Target, a Fur family transcriptional regulator from Mycobacteriaceae: MTTADTLAVREQLVAVLRAADRPMTSAELAGVLPWQTHRLDVGCELVCHAPRRPAAMRVVECHRSWHLVSRPRSSQDSRTGIYRHLRSLAREGIIRSIPLGPRKVQWEFVGE

Starting nanobody, numbered sequentially rather than by an antibody scheme: QVQLVESGGGVVQTGDSLMLSCTVSGHTFSNYAIGWFRQTPRKQREFVAAISDFPGLKIYGNSVKGRFTVSRDNAKNMVYLRMNSLKPEDTAVYFCAVNESPYPGLFNPEGYDYWGQGTQVTVSS

Predicted complex (target, then binder):
Amino acid sequence: MTTADTLAVREQLVAVLRAADRPMTSAELAGVLPWQTHRLDVGCELVCHAPRRPAAMRVVECHRSWHLVSRPRSSQDSRTGIYRHLRSLAREGIIRSIPLGPRKVQWEFVGE
Amino acid sequence: QVQLVESGGGVVQTGDSLMLSCTVSGHTFSNYAIGWFRQTPRKQREFVAAISDFPGLKIYGNSVKGRFTVSRDNAKNMVYLRMNSLKPEDTAVYFCAVNESPYPGLFNPEGYDYWGQGTQVTVSS
Repeated sequence: MTTADTLAVREQLVAVLRAADRPMTSAELAGVLPWQTHRLDVGCELVCHAPRRPAAMRVVECHRSWHLVSRPRSSQDSRTGIYRHLRSLAREGIIRSIPLGPRKVQWEFVGE
Repeated sequence: QVQLVESGGGVVQTGDSLMLSCTVSGHTFSNYAIGWFRQTPRKQREFVAAISDFPGLKIYGNSVKGRFTVSRDNAKNMVYLRMNSLKPEDTAVYFCAVNESPYPGLFNPEGYDYWGQGTQVTVSS
């Protein structure tokens, strides 16, 4: 994940939480964010002819032996998902967590 | 093919309420979001509100939060925007739009696949 992608995801998370009518879980946030684009080094037989679904993958560019693809954001990935960004925003005081139960939290924008 | 038609626009006075409707017709209503945008002649389209079935979520632009409410009736294939406490600044052409995939996000007009023709709302002082 590039520095530019990190800044974009953080802005998007804040924008969603600021606009939302309620606190949201990490899974809910992942479900409404723009998908993540990345390079996939596999040929067309595994990409261009694979079924496409809203929850799976979309081909952005086909270069035959590699592809630029988009996939939904992960809500629970500690290294490549959105959870690390939510924690970072919370440490900065921009958002806060609201416990719902064991290992389950909601997030909300800290109003001004 | 999906078609959207807005209705309910008109001329009202400051402080009035108005409800816009958007009829969605065509293949599927199993999209992730239906959004409302507005545009004045000198500005880009501004995000107003959106409603998503998954997650069940309503989001509002900062300038309308607390005054506007978005809702939907899936049985009738309709989405509504109730606008309370209208101000002259709310004067615009209002468009509804459908996002059949969540990948573009909810706030960006480019993330919506189908658009209505718009309905004019004019709020007098």

The site comprised two helical patches on the target, around A15–A19 and A27–V32, their adjoining loops, and the strand residue R58. The nanobody's CDR2 and nearby framework lay along target R18–M24, while CDR3 reached A15, V16, A19, V32 and W35. All structures and changes in binding were computed, and none was checked by experiment.

The first candidate, with the nanobody mutation L106I, came out ahead in the prediction and became the working design. Both side chains at this CDR3 position rested on target V32, so shape presumably made the difference. In CDR2, F54 replaced P55 against target E28, the K58 backbone gained a hydrogen bond to target D21, and I59 left target A20.

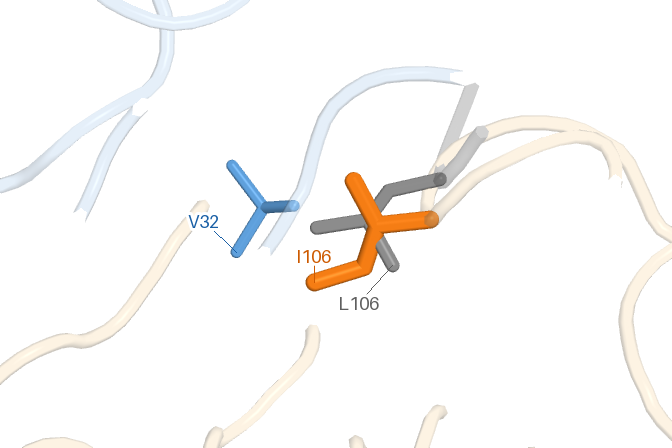
L106I beside target V32, with the old side chain gray, the new one orange and the target blue. These views use one predicted model apiece and draw its polar contacts as dashes; a bond that most other predictions lack is treated as absent in the text.

I59T/G105T was predicted to be strongly deleterious. In CDR2, I59 had rested on target A19, while G105 in CDR3 had grazed target V32, L33 and P34. The mutant could not be placed reliably, so lost hydrophobic surface and crowding at the glycine remained conjectures.

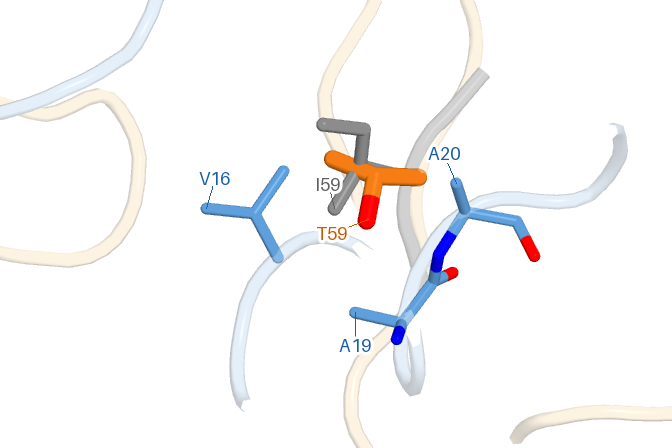
I59T, superimposed on the working design's pose, with target V16, A19 and A20.

Predicted affinity was higher with P104N/D113N, and both CDR3 mutations were retained. Residue 104 still only brushed target P34, and 113 had no persistent partner, so their own contacts did not explain the gain. The loop may have settled differently, since binder Y103 acquired a main-chain hydrogen bond with target W35 while leaving S70. Binder P55 also took back target E28 from F54.

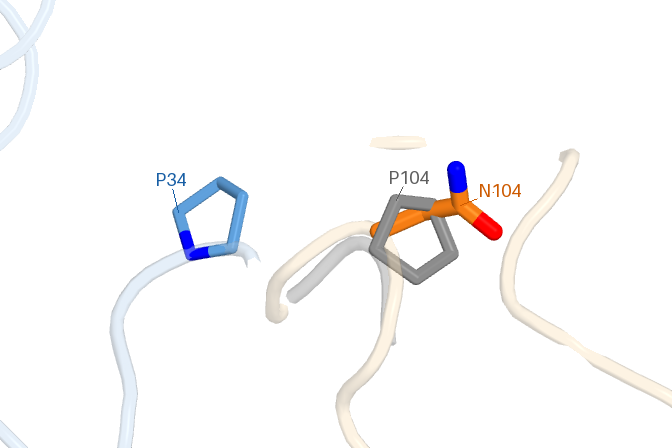
P104N next to target P34.

Y32I/G105L came out far behind. In CDR1, Y32 had lain against target V32 and hydrogen-bonded to its backbone, and isoleucine did neither. Leucine at 105 reached target Q12 and P34, but the main-chain bond to target W35 shifted from binder Y103 to P102, and binder G56 lost its bond to target R22. Either the missing tyrosine or the added bulk could have been responsible.

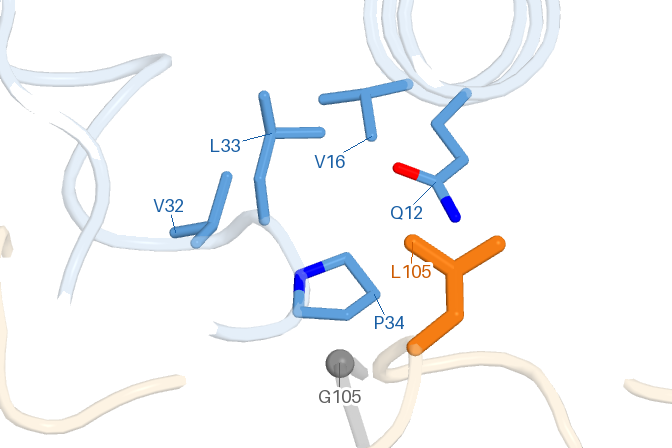
G105L among target Q12, V16, V32, L33 and P34.

The CDR2 mutation K58L was predicted to destabilize the complex severely. The lysine had paired backbones with target D21 and leaned against it. No dependable pose emerged for the mutant, but a positive side chain plausibly suited this acidic neighbor better than a hydrocarbon.

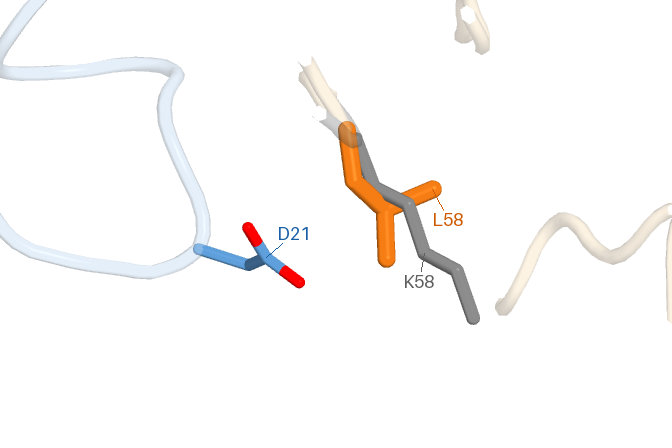
K58L, overlaid on the working design's pose, beside target D21.

F107Q/N113D was computed to be highly unfavorable. The ring of F107 in CDR3 had covered target A15, V16 and A19, whereas glutamine offered only a hydrogen bond to the A15 backbone, probably a poor exchange on a nonpolar helix face. The restored D113 made no lasting contact.

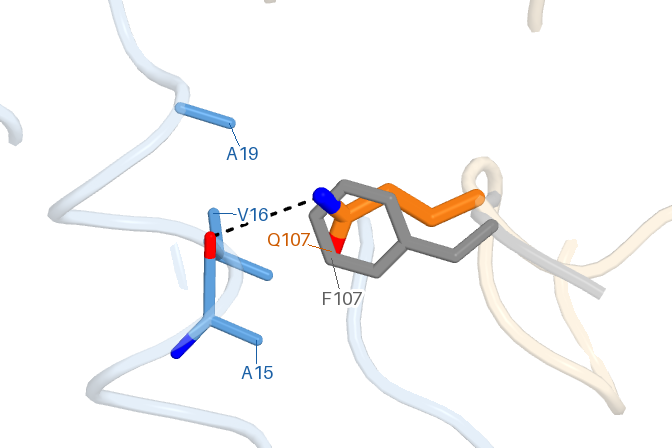
F107Q facing target A15, V16 and A19.

With Y103F/F107Q, predicted affinity was much lower. Y103 had lain against target W35 and R58, and F107 against the helix. The candidate lacked the hydroxyl of one and the ring of the other, but without a trustworthy pose their effects could not be traced.

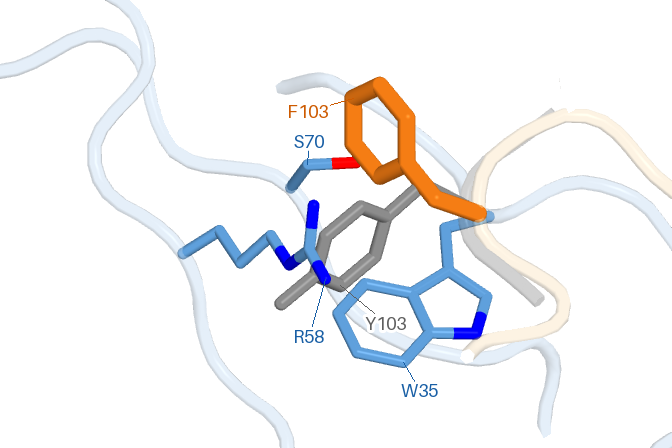
Y103F with target W35, R58 and S70.

P55A/Y103N fell behind the working design. Alanine kept proline's contacts with target R22 and E28, and asparagine kept tyrosine's with target W35 and R58. Binder F54 gained target E28 and G31, but G56 lost its bond to target R22. That loss, or the smaller surface at 103, may have accounted for the result.

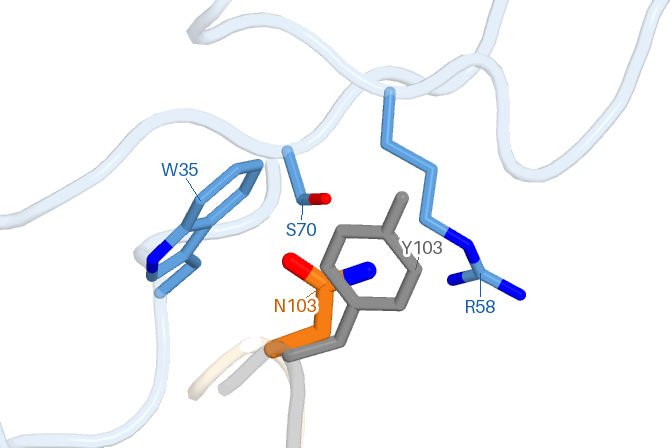
Y103N near target W35, R58 and S70.

A large destabilization was predicted for I59V/G105E. Valine touched target A20 as well as A19, and glutamate met target P34, yet the backbone bonds from binder G56 to target R22 and from binder Y103 to target W35 disappeared. Both had also been lost in the candidate containing G105L, suggesting that a large side chain at 105 disturbed the fit.

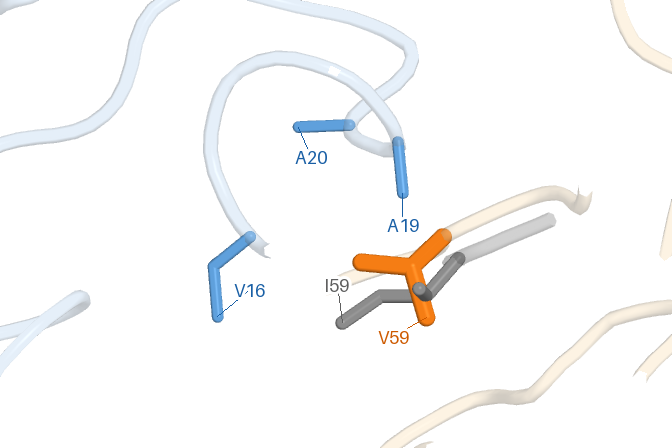
I59V with target V16, A19 and A20.

Y103E/F107S was computed to be very unfavorable. Glutamate preserved the contacts at 103 and added a salt bridge to target R58, and binder I106 gained a main-chain bond with target V32. Serine at 107, however, lost hold of the helix. The new polar interactions apparently could not make up for the two aromatic rings.

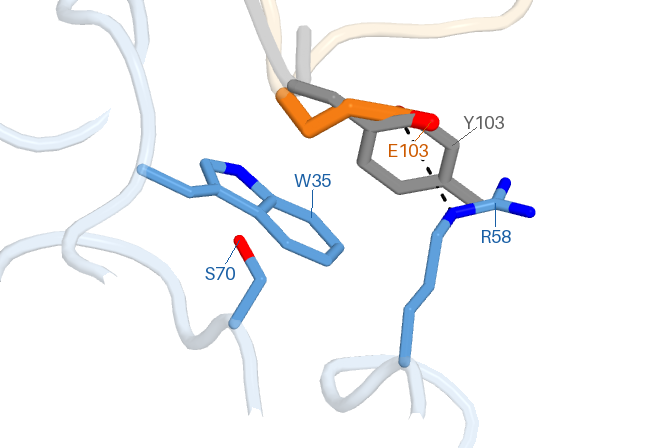
Y103E alongside target W35, R58 and S70.

L57S/Y103G lowered predicted affinity. In CDR2, L57 had nestled against target R22 and M24, whereas serine hydrogen-bonded to target E28. Glycine at 103 kept the main-chain bond to target W35 but had no side chain to lay against W35 or R58. Reduced packing at either position was a likely cause.

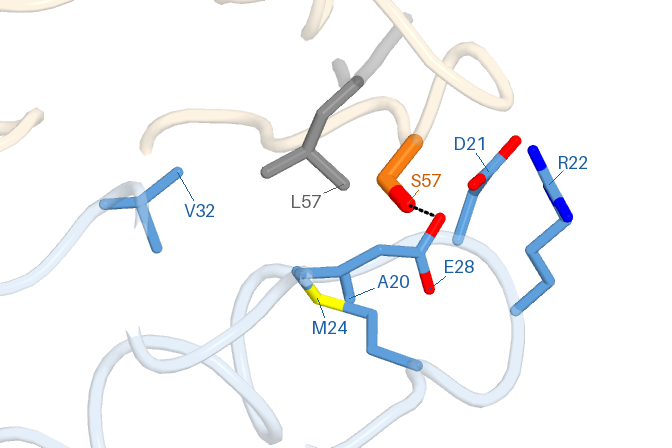
L57S amid target A20, D21, R22, M24, E28 and V32.

G56D was predicted to be neutral and was not adopted. This CDR2 residue bonded to target R22 through its backbone, which aspartate also did. The added negative charge formed no salt bridge with the arginine.

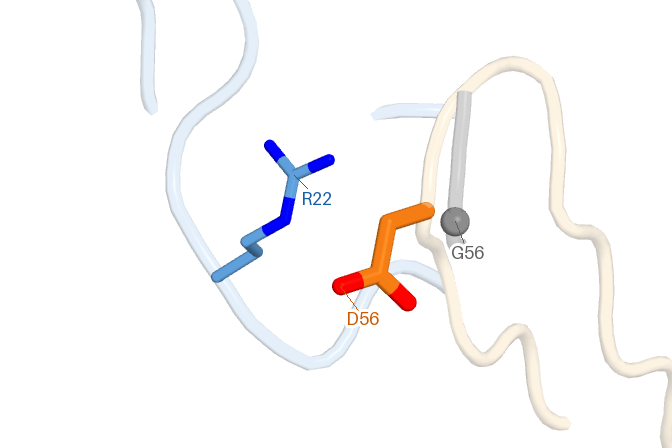
G56D beside target R22.

The candidate I59Q/F107D came out far behind in the prediction. Both original side chains had converged on target A19, and the mutant yielded no reliable arrangement. Burying an amide and a carboxylate on that nonpolar surface would be expected to carry a heavy desolvation cost.

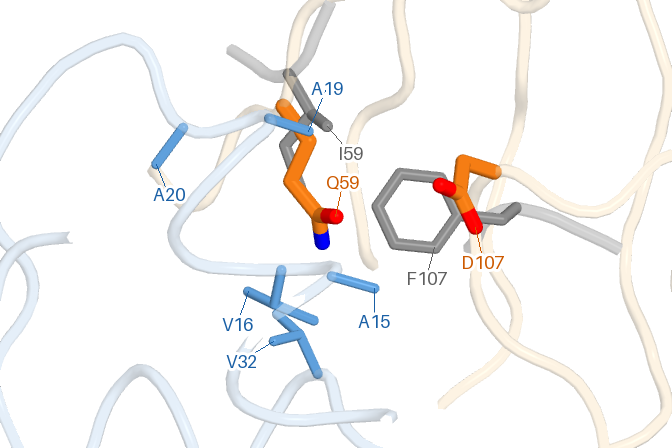
F107D and I59Q with target A15, V16, A19, A20 and V32.

F107Q alone was predicted to be deleterious. Glutamine merely skimmed target A15, V16 and A19, and new contacts from binder F54 and I106 evidently did not compensate, supporting a role for the phenyl ring. The penalty was smaller than when N113D or Y103F accompanied it, hinting that N113 and the tyrosine hydroxyl each contributed, although the contacts did not show how.

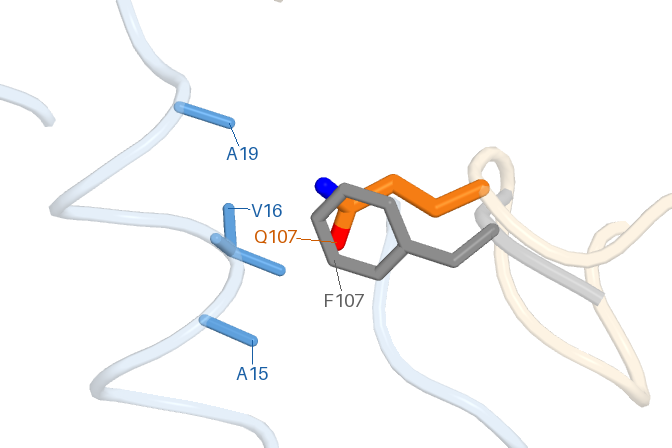
F107Q opposite target A15, V16 and A19.

I59L/Y103W was predicted to stabilize the complex, and both mutations entered the working design. Leucine spanned target A19 and A20, where isoleucine had met only A19. Tryptophan kept the main-chain bond to target W35 and offered W35 and R58 a broader ring, of a kind suited to aromatic and cation–π interactions. Binder F54 also settled on target E28, G31 and V32 as P55 left E28. The gain could not be assigned to either mutation alone.

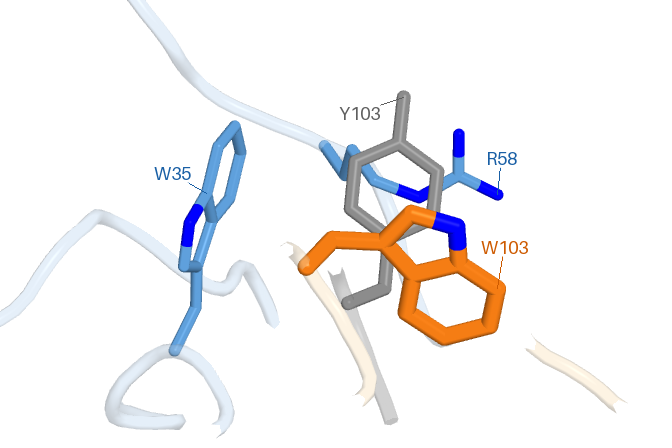
Y103W against target W35 and R58.

N104H/I106P was computed to be unfavorable. Histidine still only brushed target P34, and proline still touched target V32. CDR3 gained contacts elsewhere, but binder F54 withdrew from target G31 and V32, and L57 from target R22. Proline's constrained backbone may have reshaped CDR3 at the expense of CDR2, though the histidine could not be excluded.

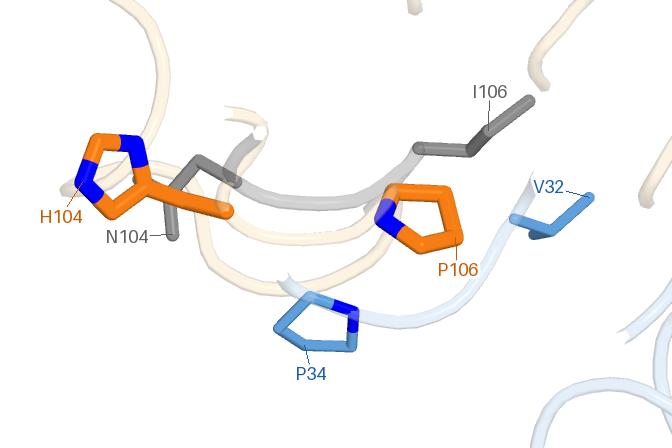
I106P and N104H with target V32 and P34.

The best design therefore carried I59L/Y103W/P104N/L106I/D113N. It came out far ahead of the starting nanobody in the prediction, with a confidently modelled interface.

Its sequence was: QVQLVESGGGVVQTGDSLMLSCTVSGHTFSNYAIGWFRQTPRKQREFVAAISDFPGLKLYGNSVKGRFTVSRDNAKNMVYLRMNSLKPEDTAVYFCAVNESPWNGIFNPEGYNYWGQGTQVTVSS

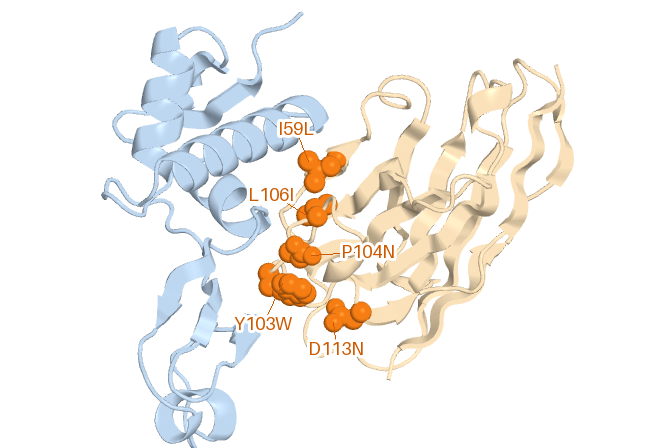
The final complex, with the target pale blue, the nanobody pale orange and the side chains that differ from the start as orange spheres.

Overall, the predictions favored nonpolar cover for the target's helices: phenylalanine at binder position 107 over A15, V16 and A19, leucine at 59 beside it, and I106, F54 and Y32 around target V32. They also favored a large aromatic at 103 against target W35 and R58, leucine at 57 against target R22 and M24, and lysine at 58 beside target D21. Hydrogen bonds from binder P55, G56, K58, Y60 and K65, all involving backbone on at least one side, lined target R18–R22. Asparagines at 104 and 113 were favored as a pair despite little direct contact.

The predictions argued against polar residues at 107 and leucine at 58. On the evidence of paired mutations only, they also disfavored replacing G105 or Y32, polar residues at 57 or 59, nonaromatic residues at 103, and proline at 106. No candidate that traded hydrophobic packing for a new hydrogen bond or salt bridge was predicted to bind better.